# Paired swaps in a nanobody against carbon monoxide dehydrogenase

The target was carbon monoxide dehydrogenase from Bacillales.

Target sequence, possibly a single domain: MLKKITFSLCIFLIYQTMEHASAQTKPPTFEEKFDEAGYQSVEAAVKEFEQHYSKVKLPTVLPPFSITHKFGRFYKDHQYGMNDLLNILYVHNEMKQHIFKMDIRPIQPKVSFSGKAYTLQDGSQGIYFEHLLFNFFVFEESNLQYLLGIYKDSTNQETPNLFVQIANSIKSNEVATSIYFPSSIQ

Starting nanobody, numbered sequentially rather than by an antibody scheme: DVQLVESGGGLVQPGGSLRLSCAASGFTPLVEVMGWFRQAPGKEREFIGAINLLLEKTYYAVSEKGRFTISRDNSKNTLYLQMNSLRPEDTAVYYCAAVMTSGYGVRRPSEMQYWGQGTLVTVSS

In silico complex, binder last:
Amino acid sequence: MLKKITFSLCIFLIYQTMEHASAQTKPPTFEEKFDEAGYQSVEAAVKEFEQHYSKVKLPTVLPPFSITHKFGRFYKDHQYGMNDLLNILYVHNEMKQHIFKMDIRPIQPKVSFSGKAYTLQDGSQGIYFEHLLFNFFVFEESNLQYLLGIYKDSTNQETPNLFVQIANSIKSNEVATSIYFPSSIQ
Amino acid sequence: DVQLVESGGGLVQPGGSLRLSCAASGFTPLVEVMGWFRQAPGKEREFIGAINLLLEKTYYAVSEKGRFTISRDNSKNTLYLQMNSLRPEDTAVYYCAAVMTSGYGVRRPSEMQYWGQGTLVTVSS
């Protein structure tokens, strides 16, 4: 009786640990951790997101810290279709506090954040707030909500001003694609 | 480098309550969703509920009609599952899981990156 129960428990536990252990017996590399989490290049993730939503604008102003890797992931909410998210990470493989992240989602359904308002160059507002280990800044552009995150204390003071500069660089980002048809200029 | 450790499982009578804990450690600043799953013998791992840490919003499987509550201790980086009105069909190994994302609605086991080893809950007379 006890041997049978113990044997069944051992098989059950082995089966469970095999599901988890089959993922990795060695610590994954830095790149493998993100690959296993479904991250890919920023360009590929943006391309997938843009098949469903407005064109994504990327910042030309970045936090003043070194990064070694850029990752992107388009999370598709297959069950509800209302929680789609493009997540972009700029990170450093050795300096763990060098983290800049962007969450980009459609403005519907509405996700609201409370914080201090700052006026952007185009007259619209962004909202600054702190949460957990990050400072955040949220704004809207072209029917998308951009949520920017910078790891706390990675850039010293002036974080709200830095966010305003980054957000302005997103809103005015016409780098290689800044071909506005300037008929509206005339 | 993220580790999740569940505790609080055990034997409980039908109609009873149990509180599970999940302690998270390691480099967790990129983890944005933590959740609870369970797996009964011979069944698929099923979603119970989760919290999006940025939005501070919990969400649950439709089948969890208010018997289970997820909460978090901000000071200890610990996720809880309060289970009330337990039934024999709640007997399972309960898992804590986490992933780097800020979206609503991540709920599939395949969407999770980190898993605990599980804690057994047995509901039996």

All structures and outcomes described here were computed, and none was verified experimentally.

## G105Y and Q113N

The first mutant altered the binder's CDR3, where Gly105 grazed the target's Asn83 and Gln113 rested on its Ala37. Predicted binding improved, and both swaps were kept. Tyr105 and Asn113 met the same partners as before, so the contacts did not explain the gain.

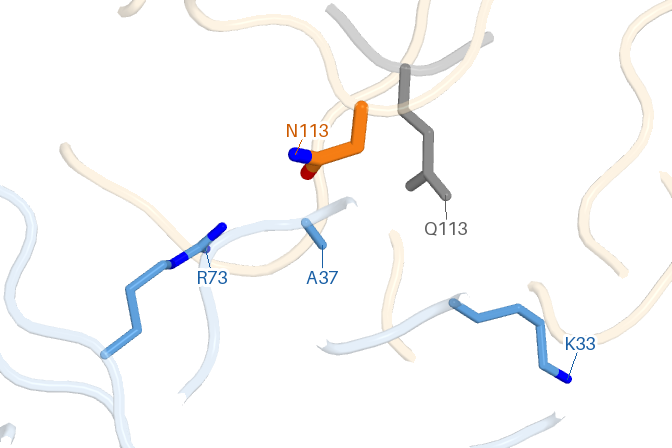
Q113N is shown with the old side chain gray, the new one orange, and target Lys33, Ala37 and Arg73 blue. Here and below, any dashes link polar atoms that lie close in one sampled model; only those that persist from model to model count as bonds in the text.

## L30T and Y104Q

Leu30 in CDR1 lay against the target's Phe34, Leu89 and Ile99, and Tyr104 in CDR3 against its Leu85, Arg105 and Val111. Replacing both was predicted to destabilize the complex severely. The mutant could not be placed reliably, perhaps because smaller polar side chains covered these largely hydrophobic patches poorly.

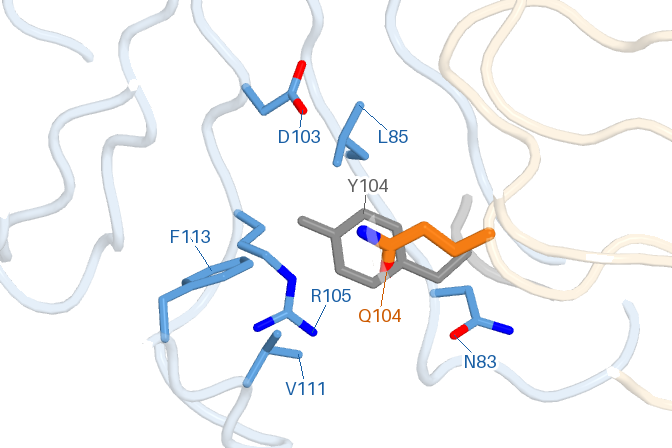
Y104Q is overlaid on the earlier pose, near target Leu85, Arg105 and Val111.

## S102L and E111F

In CDR3, Ser102 brushed the target's Arg73, Tyr75 and Leu85, while Glu111 leaned on that tyrosine and hydrogen-bonded to it. Predicted affinity decreased sharply with these swaps. No dependable pose emerged, although phenylalanine could not have kept the hydrogen bond and leucine may have been too bulky.

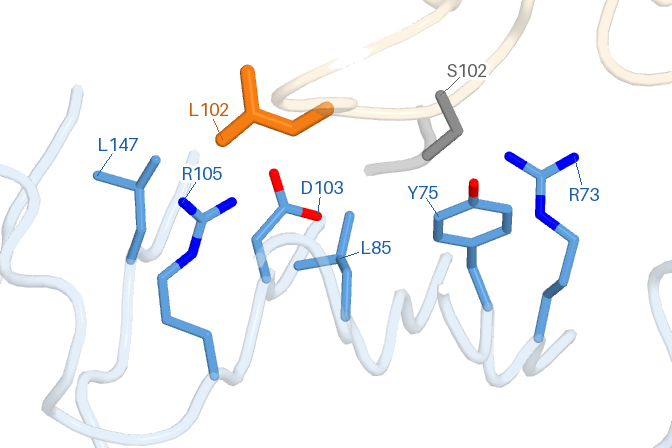
S102L appears among target Arg73, Tyr75 and Leu85.

## S102Y and R107L

The same lightly engaged serine became tyrosine, and CDR3's Arg107, which skimmed target Gln79 and Tyr80, became leucine. Predicted binding was greatly reduced. Tyr102 lay against target Asp103 and Arg105, hydrogen-bonding to the latter, while Leu107 found no lasting partner. The binder shifted and its Thr101 left target Arg73 and Asn87, suggesting that the ring fitted only at its neighbor's expense.

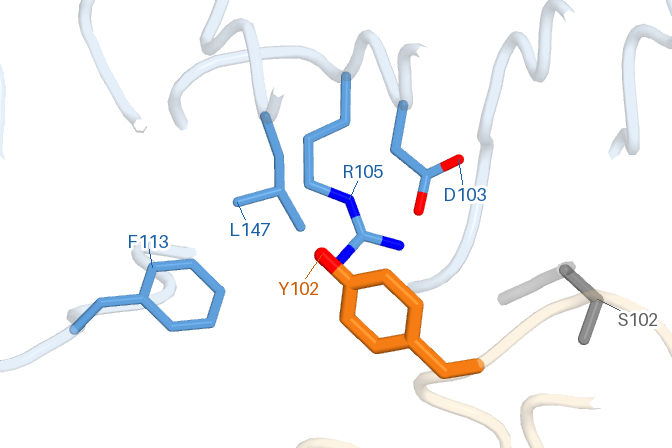
S102Y is shown near target Asp103 and Arg105, with the old binder laid onto the new pose.

## T101R and V106I

Thr101 in CDR3 touched target Asn87 and made a backbone hydrogen bond to Arg73, and binder Val106 sat on target Tyr75. This pair of swaps was predicted to destabilize the complex strongly. Ile106 kept the valine's contact, whereas Arg101 pressed against target Tyr75 and Arg73. Repulsion between the arginines was a likely cost.

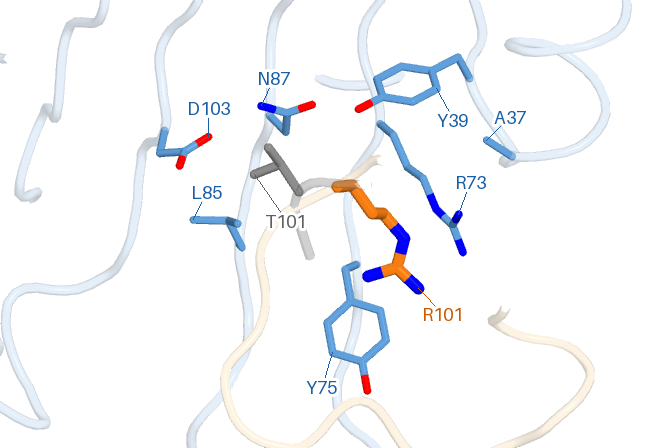
T101R is drawn with target Arg73, Tyr75 and Asn87.

## S102N and Y104F

This mutant enlarged Ser102, at the edge of target Arg73, Tyr75 and Leu85, and removed the hydroxyl from Tyr104, which covered target Leu85, Arg105 and Val111. Predicted affinity decreased. Asn102 made only glancing contacts, and Phe104 held Arg105 and Val111 but lost Leu85. The hydroxyl may have helped seat the ring, but its effect was not isolated.

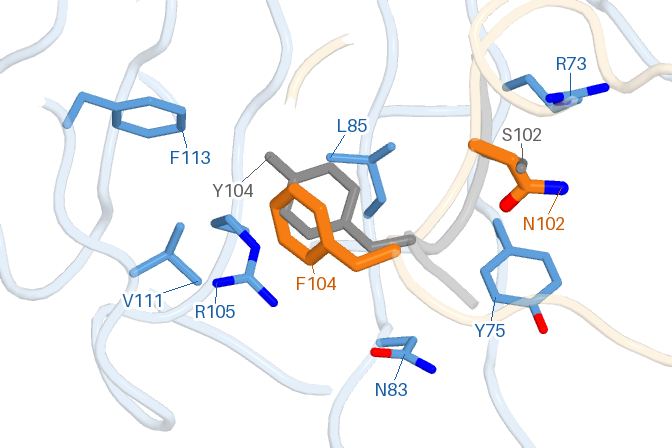
Y104F and S102N appear beside target Tyr75, Leu85, Arg105 and Val111.

## L54Y and N113Q

Leu54 in CDR2 nestled among the target's Phe113, Phe136 and Leu147, with a backbone hydrogen bond to His131. It became tyrosine, and binder Asn113, on target Ala37, reverted to glutamine. Predicted binding fell steeply. Gln113 hydrogen-bonded to the backbone of target Lys33, while Tyr54 met target Lys101, Phe134 and Phe136. CDR1 also lost hydrophobic contacts, suggesting that the ring did not fit the leucine's site.

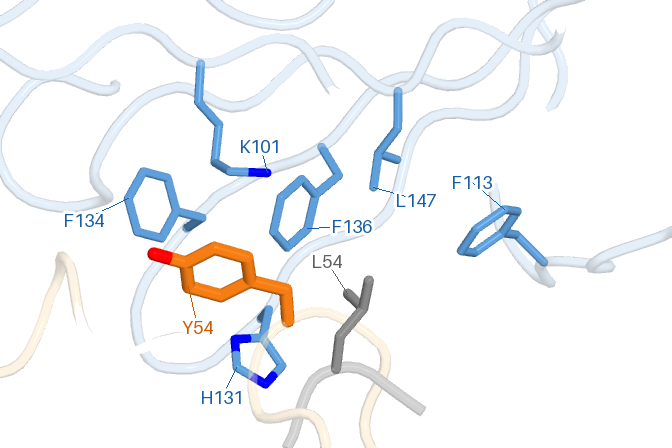
L54Y is shown among target Lys101, Phe113, Phe134 and Phe136.

## P29Y and E111Y

Tyrosines replaced CDR1's Pro29, tucked against target Ile99, Leu133, Phe134 and Tyr151, and Glu111, the binder's hydrogen-bond partner for target Tyr75. A large decrease in predicted affinity followed. The pose was too uncertain to interpret, though the proline's snug site plausibly lacked room for tyrosine.

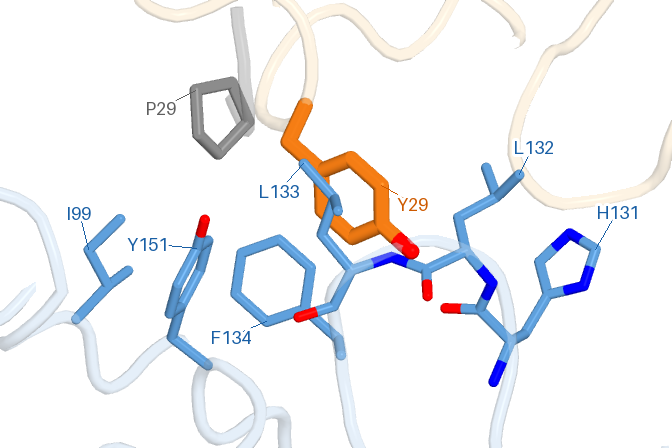
P29Y is overlaid on the earlier pose, near target Ile99, Leu133, Phe134 and Tyr151.

## L54Y and E111Q

Leu54, in the target's Phe113, Phe136 and Leu147 cluster, again became tyrosine, this time while Glu111, on target Tyr75, lost its charge. Predicted binding was much reduced. Gln111 preserved the glutamate's contacts, but Tyr54 again traded Phe113 and Leu147 for target Lys101 and Phe134, and CDR1 lost contacts as the pose shifted. The repetition cast suspicion on Tyr54, although it was never tested alone.

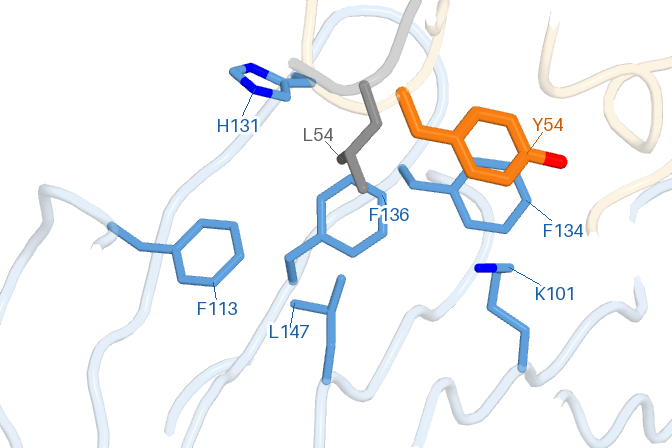
L54Y appears with target Lys101, His131, Phe134 and Phe136.

## L30M and V106A

Both swaps altered binder packing, that of Leu30 on target Phe34, Leu89 and Ile99 and that of Val106 on target Tyr75. Together they were predicted to destabilize the complex markedly. Met30 no longer engaged Phe34, and Ala106 left Tyr75 and merely grazed target Asn83. Looser packing at either site could have been responsible.

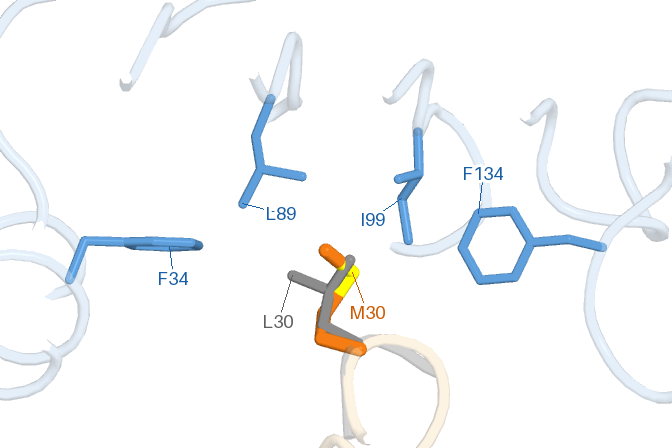
L30M is drawn against target Phe34, Leu89 and Ile99.

## L54I and T101H

Isoleucine replaced Leu54, which lay on target Phe113, Phe136 and Leu147, and histidine replaced Thr101, which touched target Arg73 and Asn87. Predicted affinity dropped far below that of the best design so far. With no trustworthy pose, the altered branching at position 54 and the added bulk at 101 remained only possible causes.

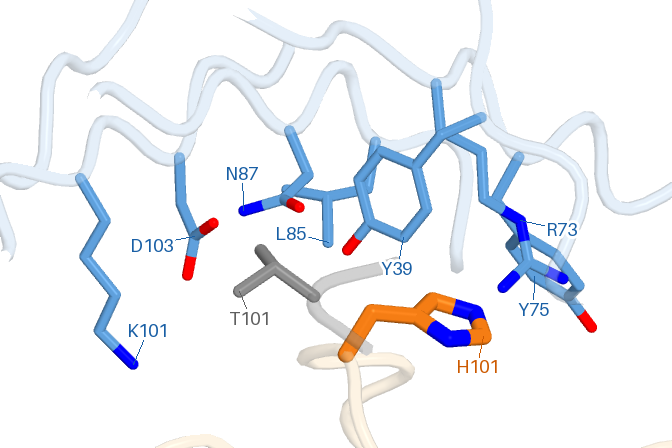
T101H is shown near target Arg73, Tyr75 and Asn87.

## E32F and K57S

Glu32 in CDR1 sat close to the target's similarly charged Asp103, while Lys57 in CDR2 had no consistent partner. Their replacement was predicted to stabilize the complex, and this mutant became the best design so far. In a shifted pose, Phe32 settled against target Lys101, Leu132, Phe134 and Phe136, and binder Leu53 gained contact with Leu132. Ser57 stayed unengaged, so exchanging repulsion for hydrophobic packing at position 32 was the likelier, though unproven, explanation.

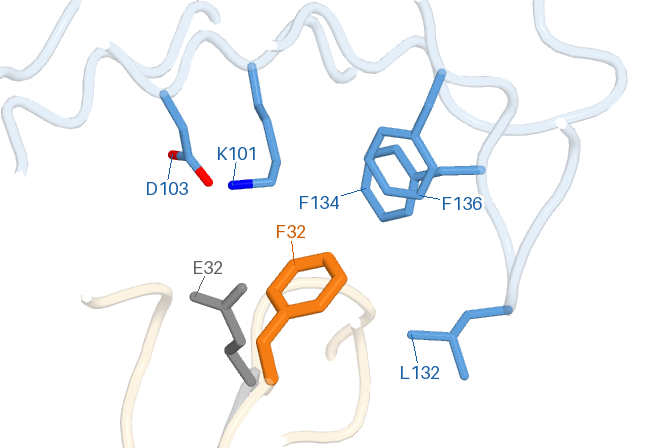
E32F appears among target Lys101, Asp103, Leu132, Phe134 and Phe136.

## T101Y and Y104V

In the updated design, binder Thr101 rested on target Asn87, and Tyr104 on target Arg105 and Val111. Swapping both greatly reduced predicted binding. Tyr101 lay on target Leu85 instead, and Val104 made only a backbone hydrogen bond to target Asn83. Valine was probably too short to replace the ring, and CDR1 and CDR2 also lost some packing.

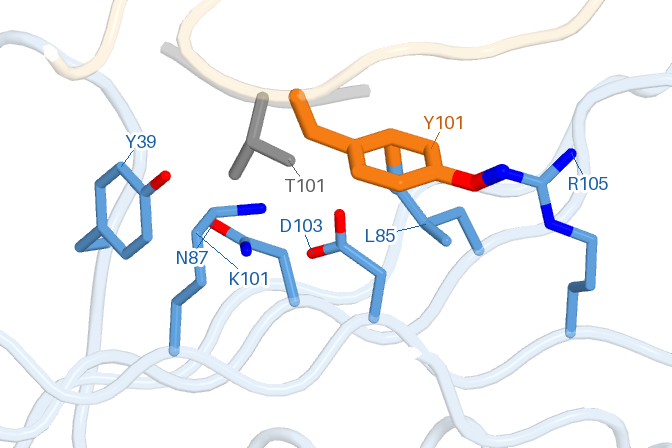
T101Y is drawn with target Tyr39, Leu85 and Asn87.

## T101I and S102N

These adjacent swaps replaced Thr101, on target Asn87, and Ser102, in faint contact with target Tyr75 and Leu85. Predicted affinity decreased. Ile101 met target Arg73 and Tyr75, and Asn102 hydrogen-bonded to target Asp103, while binder Leu53 parted from target Leu132. The contacts gave no clear reason for the loss.

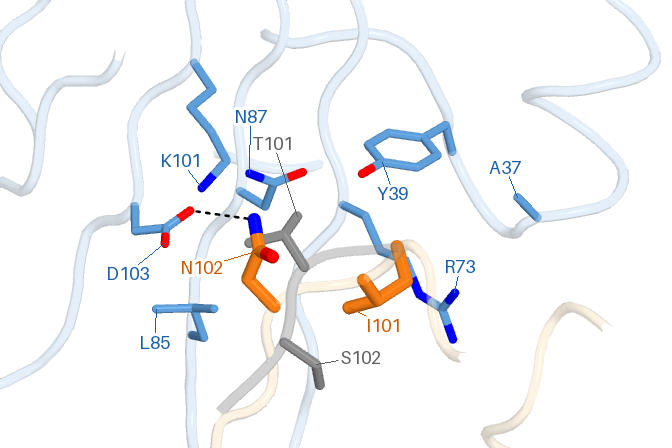
T101I and S102N are shown near target Arg73, Asn87 and Asp103.

## L30W and G103L

Larger residues replaced Leu30, on target Phe34, Leu89 and Ile99, and CDR3's Gly103, which brushed target Tyr75, Asn83 and Leu85. The complex was predicted to be far less stable. Leu103 packed against Tyr75 and Leu85, but Trp30 lost Leu89, and binder Phe27 and Met100 left target Tyr151 and Tyr39, respectively. The extra bulk may have displaced these neighbors.

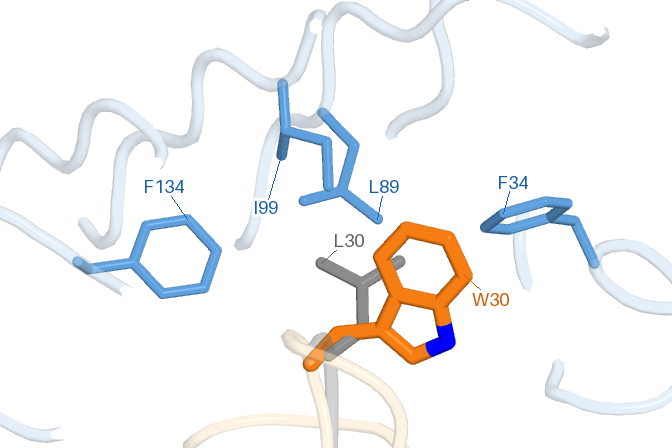
L30W appears against target Phe34, Leu89 and Ile99.

## V99A and E111D

Both swaps shortened CDR3 side chains: Val99 had no persistent target contact, and Glu111 lay on target Tyr75 and hydrogen-bonded to it. Predicted affinity increased, and the pair was retained. Ala99 remained unengaged and Asp111 kept both interactions. Binder Thr101 and Arg108 now also engaged Tyr75, and Tyr105 reached target Tyr80, although some packing was lost elsewhere. The shorter side chains may have let the loop settle more closely.

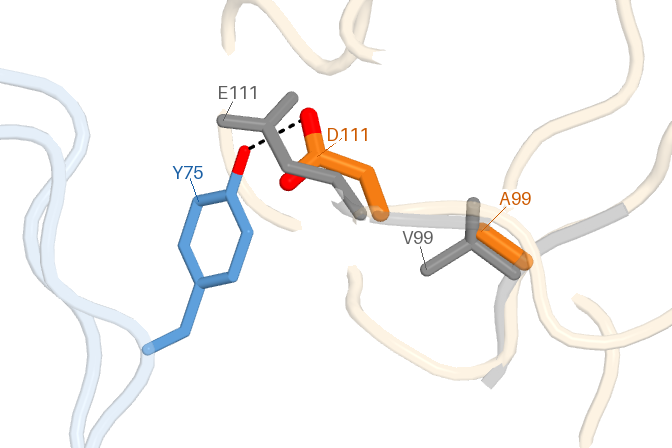
E111D and V99A are shown with target Tyr75.

## The design with E32F, K57S, V99A, G105Y, E111D and Q113N

This last mutant was the best overall, with predicted binding greatly improved over the start.

Final sequence: DVQLVESGGGLVQPGGSLRLSCAASGFTPLVFVMGWFRQAPGKEREFIGAINLLLESTYYAVSEKGRFTISRDNSKNTLYLQMNSLRPEDTAVYYCAAAMTSGYYVRRPSDMNYWGQGTLVTVSS

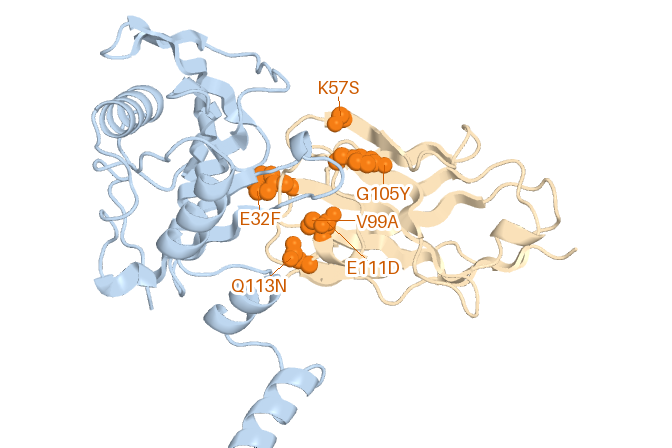
The final complex is shown with the target pale blue, the binder pale orange and the changed side chains as orange spheres.

Because swaps always came in pairs, preferences at single positions remained inferences. In CDR1 and CDR2, the predictions favored closely fitted hydrophobic residues: Pro29 against target Ile99 and Phe134, Leu30 across target Phe34 and Leu89, and Leu54 among target Phe113, Phe136 and Leu147. Every mutant altering these fared much worse, even with methionine or isoleucine in place of leucine. At binder position 32, near target Asp103 and Phe134, phenylalanine was preferred to an acid.

In CDR3, the predictions favored small residues at Thr101, Ser102 and Gly103, Tyr104 over target Arg105 and Val111, Tyr105 beside target Tyr80, and a short acid at position 111 hydrogen-bonded to target Tyr75. They argued against enlarging binder positions 101 to 103, placing a positive charge beside target Arg73, or gaining a local contact at the cost of the hydrophobic packing of CDR1 and CDR2.